The target is a bacterial ChsH2 C-terminal OB-fold domain-containing protein.

Target sequence: MRREHFGERVTGTVYTETVVHLAPEAFAKDVPYQVVIVTLEDGTRITGRMVDDRVSIGDPVERVDVHDEVPFFQKAPSQLT

Starting antibody Fv, numbered sequentially along each chain: VH: QVQLQESGPGLVKPSETLSLTCTVSGFSPPVLAIHWVRQAPGKGLEWLGVISVSGDKYYNTPFTSRLTISVDTSKNQFSLKLSSVTAADTAVYYCARLGSLGNSHWGQGTLVTVSS VL: EIVLTQSPDFQSVTPKEKVTITCRASQSVKSDLHWYQQKPDQSPKLLIKHASNLVSGIPSRFSGSGSGTDFTLTINSLEAEDAATYYCQQSKDYPYTFGQGTKLEIK

The two are predicted to dock like this:
């Protein structure tokens, strides 16, 4: 258990993505941002937003926070460099 | 509108710890990632690491044993500490937003000289 | 780690001429390649993001092309203020890396 780390590490691969330039009123101040659907290690898919980075389909990502019920993801290092 | 400002001492003695602060203002989102980059005089740019406001971070491989980056979200401040410095650590140090969907944002940079 | 190699390291150029700078990646970065300009005593300034997208406020004489491993920055008609060092940078994978730089001077 890594309770001293911020958020549980949830890793996956970008399944789809889109950049949002026009958003509902609650999120209008956050545009532009990237929405991703991430395929997790167990094969399930969840929707979230990228922190600052832009990613492509197939990129590895990890969850770094949940804010206002929205998962936020950051780029994860590739195992092969 | 987004602004980044590095601050810290300009001179550090060998074997001591270099400490820098990056203050970020003018952003609205609660989630942000800050990158640290340095440039030795007359040399190229070297990526040191990244930290998100959640405290999640990655270090460049040569620095994993000496570098600590951290965040204080109550002050919108990001910090860098580099231990056991030598003359090779003399550089201009930048904090930056990289990979943003808009423009990148860089601080003005701060020169740190390692000298006895 | 993804190594970026720029060519040339240095170029002296007559105003109004076309300048081409190349960046080669040691492995595919797809389109996650960006171009910066840096003048002495200044922070790097983003010119081109994601291989070919001109940043707002950058003159249209700057353009970028390429994908995968081979990328090009072009200045179609060099102006005196374009004397600077140019860097490519990849954001495909950590660690982020920069090319070694290309210094342009005016003849």
């Amino acid at each position: 258990m890594r309770r001293e780390h911020f958020g549980e590490r949830v890793t996956g691969t970008v399944y789809t993505e889109t950049v949002v330039h026009l958003a509902p009123e609650a999120f209008a101040k956050d545009v532009p941002y990237q929405v991703v659907i991430v395929t997790l290690e167990d094969g399930t898919r969840i929707t979230g937003r990228m922190v600052d980075d832009r990613v492509s389909i197939g990129d590895p990502v990890e969850r770094v926070d949940v804010h206002d019920e929205v998962p936020f993801f950051q780029k994860a290092p590739s195992q092969l460099t | 509108q987004v602004q980044l400002q590095e601050s810290g001492p300009g001179l550090v003695k060998p074997s001591e710890t270099l400490s820098l602060t990056c203050t970020v203002s003018g952003f609205s989102p609660p989630v942000l990632a800050i990158h640290w980059v340095r440039q030795a005089p007359g040399k190229g740019l070297e990526w040191l690491g990244v930290i998100s406001v959640s405290g999640d971070k990655y270090y460049n491989t040569p620095f994993t044993s000496r570098l600590t980056i951290s965040v204080d979200t109550s002050k919108n401040q990001f910090s860098l500490k580099l231990s056991s410095v030598t003359a090779a650590d003399t550089a201009v140090y930048y904090c930056a937003r990289l990979g943003s969907l808009g423009n990148s944002h860089w601080g003005q940079g701060t020169l740190v000289t390692v000298s006895s | 780690e993804i190594v970026l190699t720029q060519s040339p390291d240095f170029q002296s150029v007559t105003p109004k001429e076309k300048v081409t700078i190349t960046c080669r990646a040691s492995q595919s970065v797809k389109s996650d390649l960006h171009w910066y300009q840096q003048k002495p005593d200044q922070s790097p300034k983003l010119l081109i993001k994601h291989a070919s997208n001109l940043v707002s406020g950058i003159p249209s004489r700057f353009s970028g092309s390429g994908s995968g491993t081979d990328f090009t920055l072009t200045i179609n008609s060099l102006e005196a203020e374009d004397a600077a060092t140019y860097y490519c940078q990849q954001s495909k994978d950590y660690p982020y890396t920069f090319g070694q730089g290309t210094k342009l001077e005016i003849k």

All structures and binding effects here are model predictions, so experiments might show something different.

With heavy-chain V31I/G99N, the binder is predicted to grip the target about as well as the starting design, which stays the baseline. Val31 in CDR-H1 rests against target Val51 and Phe72, whereas the longer Ile31 finds no steady contact. Asn99 in CDR-H3 only grazes target Asp52, as glycine does. New packing between heavy-chain Ser54 and target Val64 may offset the loss.

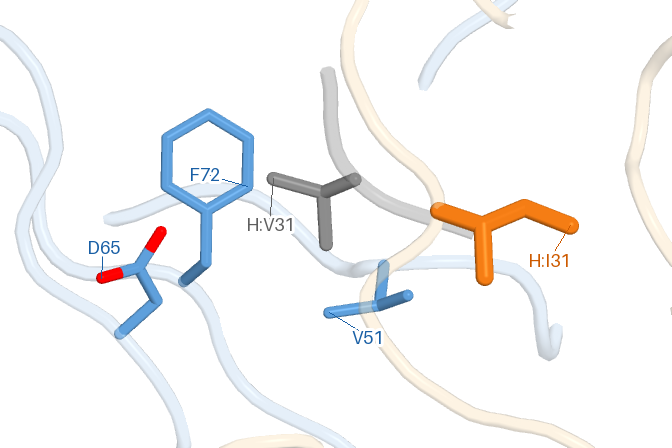
Heavy-chain V31I, with the old side chain in gray, the new one in orange, and target Val51, Asp65 and Phe72 in blue. The close-ups each come from a single predicted structure, whose polar contacts are dashed; a bond that most other predictions lack is treated as absent in the text.

Light-chain K92T/Y94L seems to diminish predicted affinity. In the baseline's CDR-L3, Lys92 forms a salt bridge with target Asp59, while Tyr94 hydrogen-bonds to target Asp53 and lies against Lys75 and Pro77. The variant cannot be placed reliably on the target. Losing the charge, the phenol ring or both could be responsible.

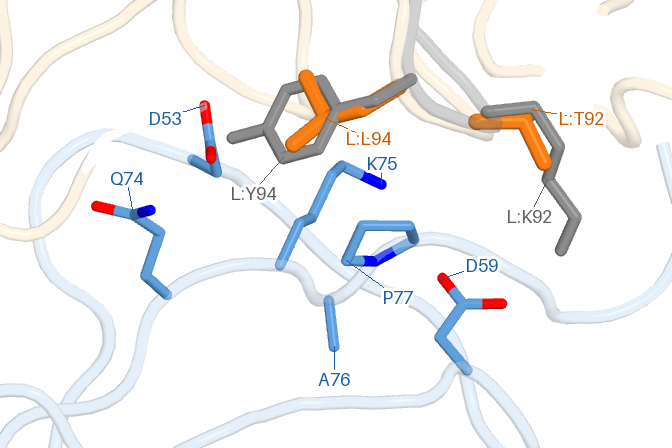
Light-chain K92T/Y94L laid onto the baseline's pose, near target Asp53, Asp59, Lys75 and Pro77.

Introduce heavy-chain Y58H with light-chain K92R and you get no real shift in computed binding. His58 in CDR-H2 keeps tyrosine's hydrogen bond to target Glu62 and its contact with Pro77, but the smaller ring stops packing against Glu62 and Gln74. Arg92 preserves the bridge to target Asp59 and adds a backbone hydrogen bond to target Lys75, though their positive charges now sit close. Gains and losses may cancel.

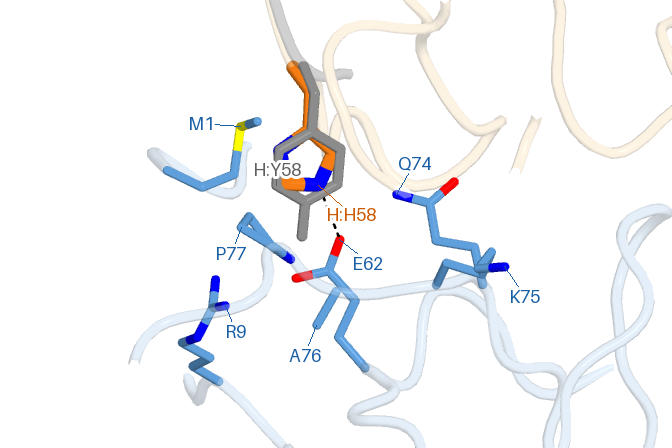
Heavy-chain Y58H near target Glu62, Gln74 and Pro77.

The binder with heavy-chain S28T/S54D is predicted to underperform the baseline. Ser28 in CDR-H1 only brushes target Lys29, but Ser54 in CDR-H2 hydrogen-bonds to the backbone of target Val64. Aspartate cannot donate a hydrogen bond as serine can, which might matter, but the variant has no dependable placement and neither change is tested alone.

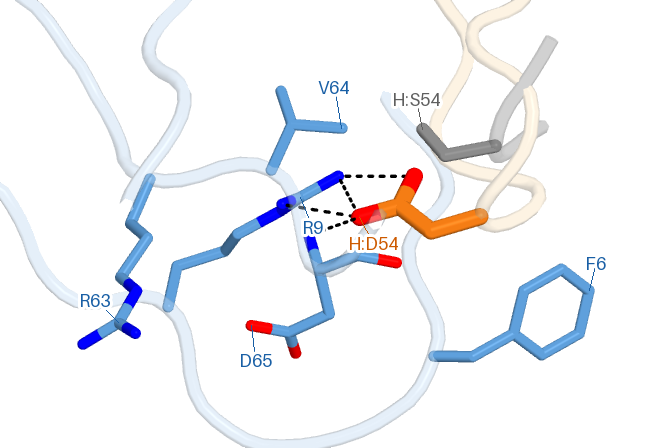
Heavy-chain S54D near target Arg63, Val64 and Asp65.

With heavy-chain A33Y/H35K, the modelled grip on the target is worse. In CDR-H1, Ala33 sits at the edge of contact with target Val51 and Asp52, as His35 does with target Asp53. The variant's placement is uncertain, and such light contacts don't explain the drop, though the longer side chains may simply not fit.

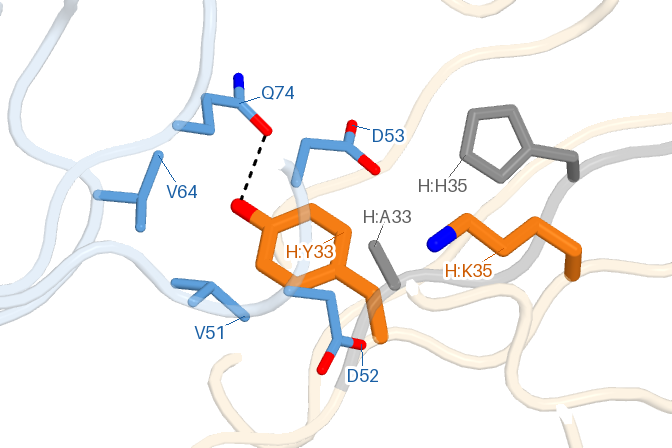
Heavy-chain A33Y/H35K near target Val51, Asp52 and Asp53.

Heavy-chain P30N/V31Y seems to leave predicted affinity intact. Asn30 gives up most of proline's contact with target His67. Tyr31 loses valine's contact with target Val51, keeps Phe72 and reaches Arg49 and His67, so the pair probably redistributes packing without improving it.

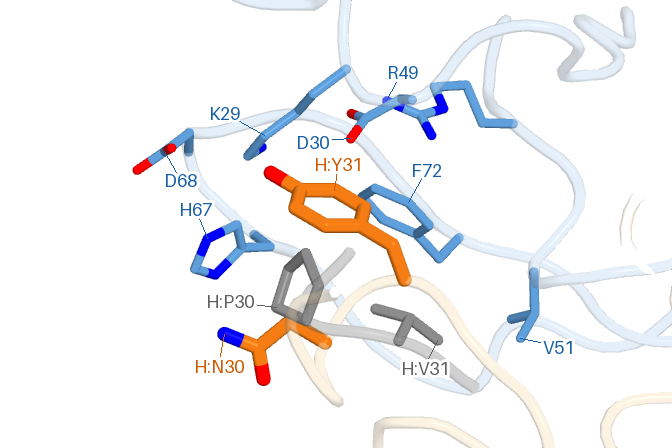
Heavy-chain P30N/V31Y near target Arg49, Val51, His67 and Phe72.

Introduce light-chain Y94D and what you get is a decline in predicted binding, with no trustworthy binding geometry. This single change shows that Tyr94 matters to the model. Aspartate has no ring to lay against target Lys75 and Pro77, and it would probably put a negative charge beside target Asp53, tyrosine's hydrogen-bond partner.

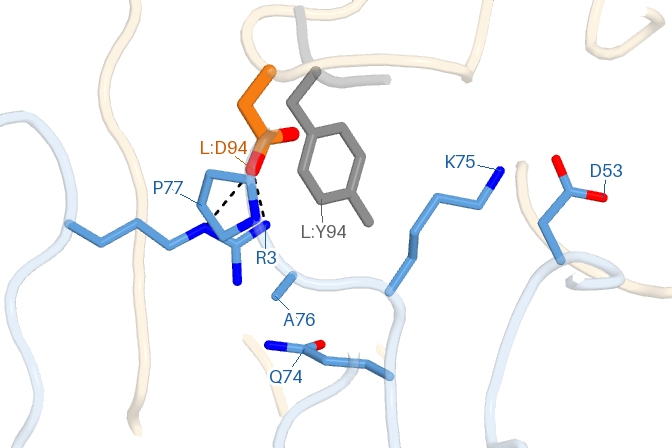
Light-chain Y94D near target Asp53, Lys75 and Pro77.

The binder with heavy-chain P30H is expected to match the baseline. Histidine keeps proline's packing against target His67 and also reaches Phe72. Together with the Asn30 variant, this suggests a tolerant position where extra contact buys little.

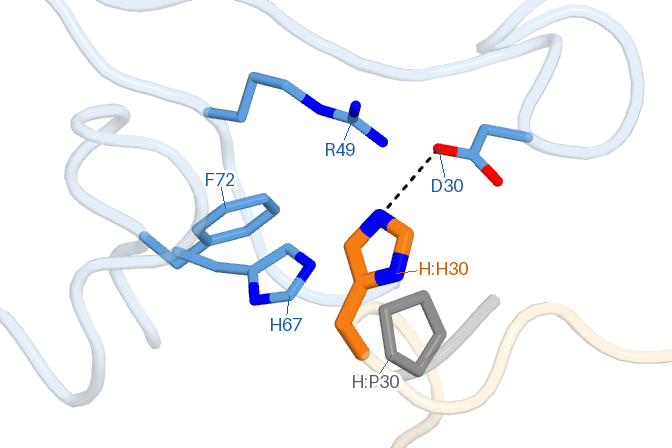
Heavy-chain P30H near target His67 and Phe72.

With heavy-chain L98P, the binder grips worse in the predictions and has no well-defined position on the target. Leu98 hardly contacts target Asp53, so lost interface packing is an unlikely cause. Proline restricts the backbone and removes its amide hydrogen, which may distort CDR-H3.

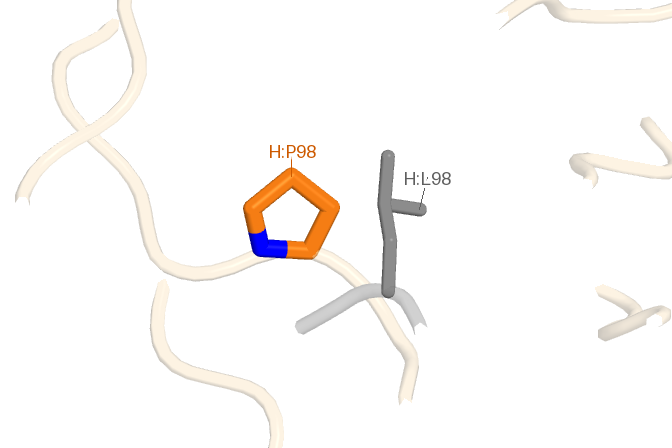
Heavy-chain L98P, with no target residue close enough to draw.

Heavy-chain L101V with light-chain D93Y seems to diminish predicted affinity sharply. Leu101 in CDR-H3 nestles among target Val19, Tyr33, Gln34 and Arg54, while Asp93 in CDR-L3 touches target Ser78 and hydrogen-bonds to its backbone. No reliable complex emerges for the variant. Valine may be too short to fill leucine's site, and tyrosine may be too bulky to stand in for aspartate, but their shares of the loss can't be separated.

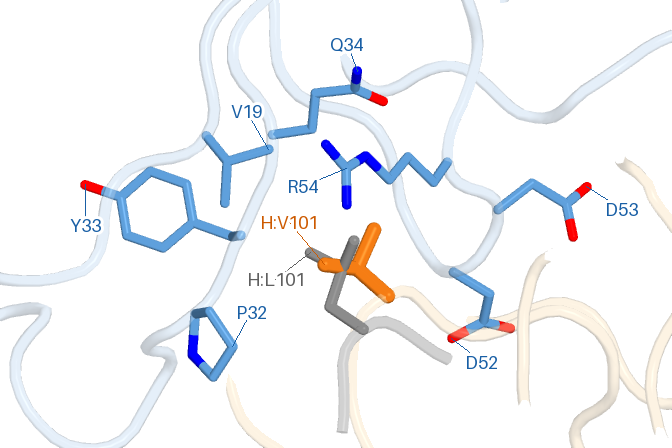
Heavy-chain L101V near target Val19, Tyr33, Gln34 and Arg54.

Introduce heavy-chain S52F with light-chain K92R and you get an improvement in predicted binding, so both join the baseline. Ser52 in CDR-H2 scarcely reaches target Val64 and Gln74, whereas Phe52 packs against both and against Val51, plausibly filling a partly hydrophobic gap. Arg92 again bridges to target Asp59 and gains the backbone hydrogen bond to Lys75, despite the nearby like charge. Elsewhere, heavy-chain Tyr59 meets target Glu4, and light-chain Asp32 is no longer close to the negative charge of target Asp59. The neutral result of the earlier Arg92 variant points toward Phe52, although neither change is isolated.

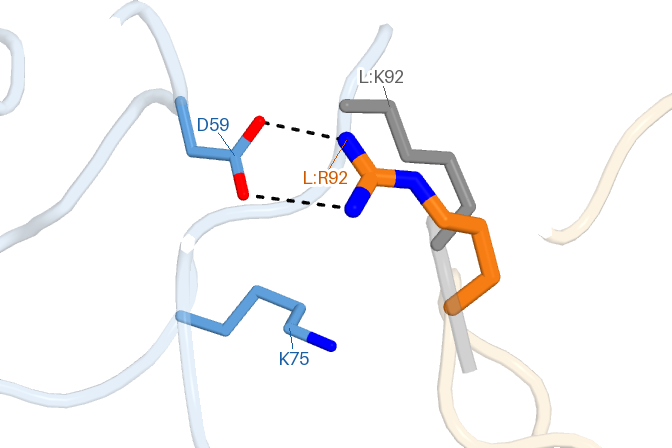
Light-chain K92R near target Asp59 and Lys75.

The binder with heavy-chain Y58T/Y59N matches the new baseline in computed binding and is not carried forward. In that baseline, Tyr58 lies against target Met1, Arg3, Gln74 and Pro77 and hydrogen-bonds to Arg3 and Glu62. Thr58 retains only the packing with Met1 and Arg3. Asn59 loses tyrosine's packing with target Arg2 and Glu4 but keeps the backbone-to-backbone hydrogen bond with Arg2. That bond may count for more than the rings do, and a new hydrogen bond from light-chain Tyr94 to target Gln74 may also compensate.

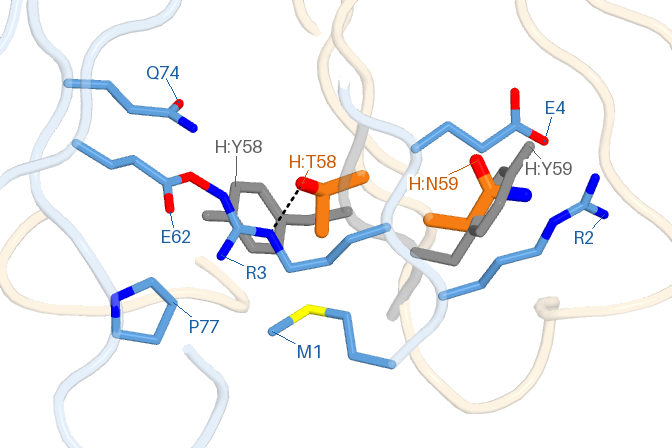
Heavy-chain Y58T/Y59N near target Met1, Arg2, Arg3, Glu4 and Glu62.

With heavy-chain K57A, the binder is predicted to grip better and becomes the baseline. Lys57 in CDR-H2 has a salt bridge with target Glu4 and rests against Glu4 and Phe6. Alanine gives all that up, keeping just the main-chain hydrogen bond with Glu4, so its own contacts don't explain the gain. The smaller residue may let the loop settle more comfortably: heavy-chain Tyr59 now hydrogen-bonds to target Glu4, heavy-chain Tyr58 packs against target Glu62, and heavy-chain Asp56 no longer sits near that glutamate's like charge.

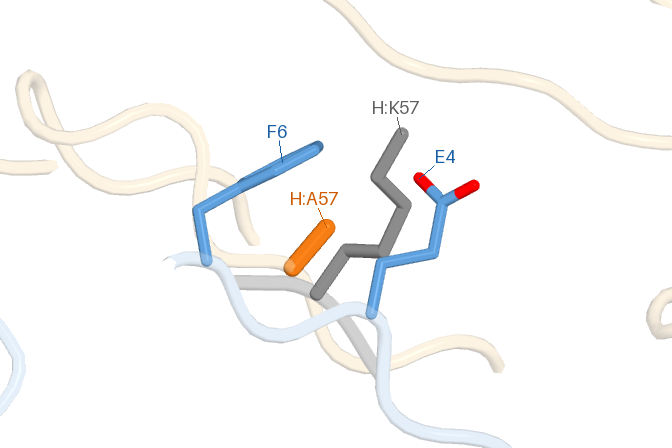
Heavy-chain K57A near target Glu4 and Phe6.

Heavy-chain S100E/G102R seems to enhance modelled affinity, and both CDR-H3 changes are kept. Glu100 retains serine's hydrogen bonds to the target backbone at Asp52 and Arg54, adds packing against Asp53 and Arg54, and forms a salt bridge with Lys75. Where Gly102 has no consistent contact, Arg102 bridges to target Asp52 and hydrogen-bonds to the backbone of Asp30. Each also approaches a like charge, target Asp53 for Glu100 and target Arg49 for Arg102, but the new pairings on this mixed-charge surface apparently outweigh that.

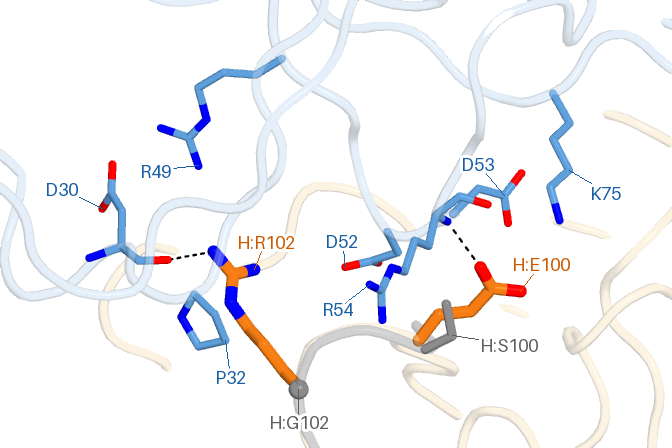
Heavy-chain S100E/G102R near target Asp30, Arg49, Asp52, Asp53, Arg54 and Lys75.

Introduce heavy-chain G99S with light-chain Y96R and predicted binding improves, making this the baseline. Ser99 turns glycine's glancing contact with target Asp52 into packing and a hydrogen bond, which the larger Asn99 did not manage. In CDR-L3, Arg96 replaces tyrosine's hydrogen bond to target Asp53 with a salt bridge. Both changes suit these adjacent carboxylates, and either or both could account for the gain, which comes even as heavy-chain Phe52 loses touch with target Val51.

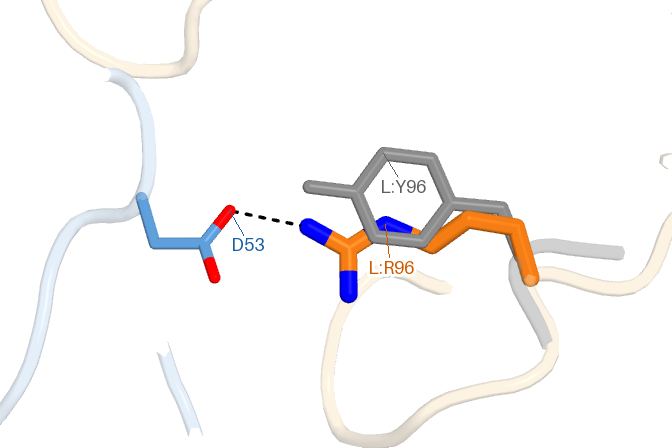
Light-chain Y96R near target Asp53.

The binder with heavy-chain F52L and light-chain K30G is predicted to be level with the baseline, which stays as it is. Leu52 keeps the contact with target Val64 and trades Gln74 for Val51, suggesting that an aliphatic side chain can serve here too. Gly30 in CDR-L1 loses lysine's salt bridge to target Asp59. New packing by heavy-chain Pro30 against target His67, and by heavy-chain Val31 against target Val51 and Asp65, may make up the difference.

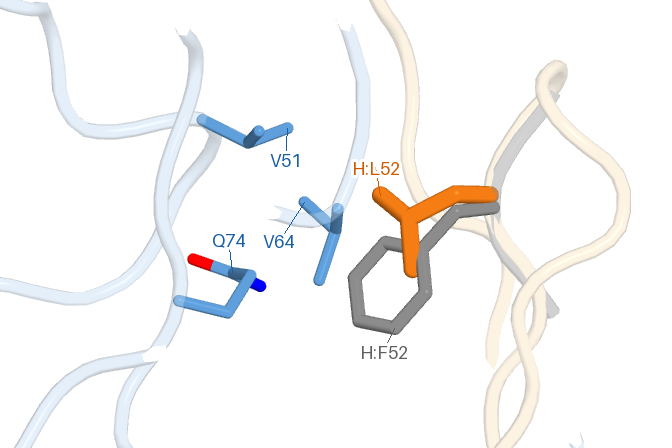
Heavy-chain F52L near target Val51, Val64 and Gln74.

With heavy-chain S28I and light-chain H50R, the expected grip is about the same, and neither change is kept. Ile28 rests against target Lys29, which serine only skims. Arg50 in CDR-L2 packs against target Arg54 as histidine does, but brings two positive charges together. A small gain and a small penalty may cancel, or neither may matter much.

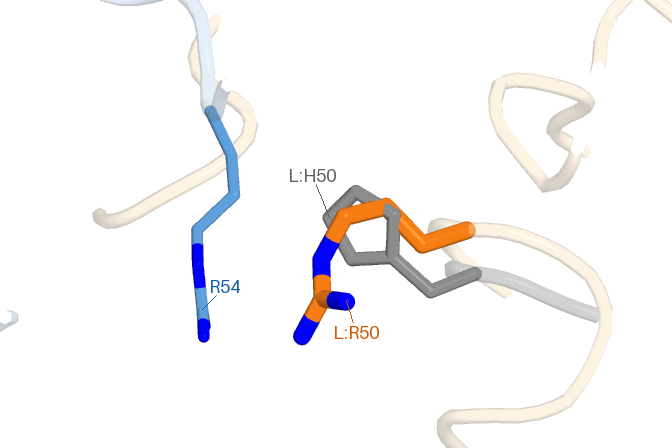
Light-chain H50R near target Arg54.

The best design overall carries heavy-chain S52F/K57A/G99S/S100E/G102R and light-chain K92R/Y96R. It is predicted to bind far better than the starting design, with a confidently modelled interface.

Final sequence: VH: QVQLQESGPGLVKPSETLSLTCTVSGFSPPVLAIHWVRQAPGKGLEWLGVIFVSGDAYYNTPFTSRLTISVDTSKNQFSLKLSSVTAADTAVYYCARLSELRNSHWGQGTLVTVSS VL: EIVLTQSPDFQSVTPKEKVTITCRASQSVKSDLHWYQQKPDQSPKLLIKHASNLVSGIPSRFSGSGSGTDFTLTINSLEAEDAATYYCQQSRDYPRTFGQGTKLEIK

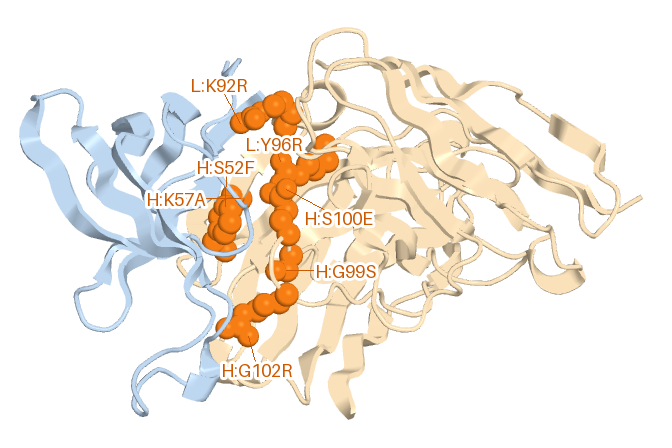
The whole final complex, with the target in pale blue, the binder in pale orange, and the side chains that differ from the start as orange spheres.

What the predictions favor is, first, polar partners for the target's Asp52, Asp53 and Lys75. Heavy-chain Arg97 and Ser99 give Asp52 a positive charge and a small hydrogen-bond donor, light-chain Arg96 pairs with Asp53, and heavy-chain Glu100 and light-chain Asp32 offer carboxylates to Lys75. A basic residue at light-chain position 92 serves target Asp59.

They also favor well-fitted bulk: a tyrosine at light-chain position 94 against target Lys75 and Pro77, a leucine at heavy-chain position 101 against target Val19 and Tyr33, and phenylalanine or leucine at heavy-chain position 52 against target Val64. Heavy-chain positions 57 and 59 hold the target's N-terminal strand through backbone hydrogen bonds, with alanine preferred to lysine at 57. Heavy-chain positions 30, 31, 58 and 59 tolerate the substitutions tried.

The clearest things to avoid are aspartate at light-chain position 94 and proline at heavy-chain position 98, each of which lowers predicted binding on its own. The paired changes warn, with less certainty about the cause, against shortening heavy-chain Leu101, replacing light-chain Asp93 with a large ring, crowding heavy-chain positions 33 and 35, or putting an acid in place of heavy-chain Ser54.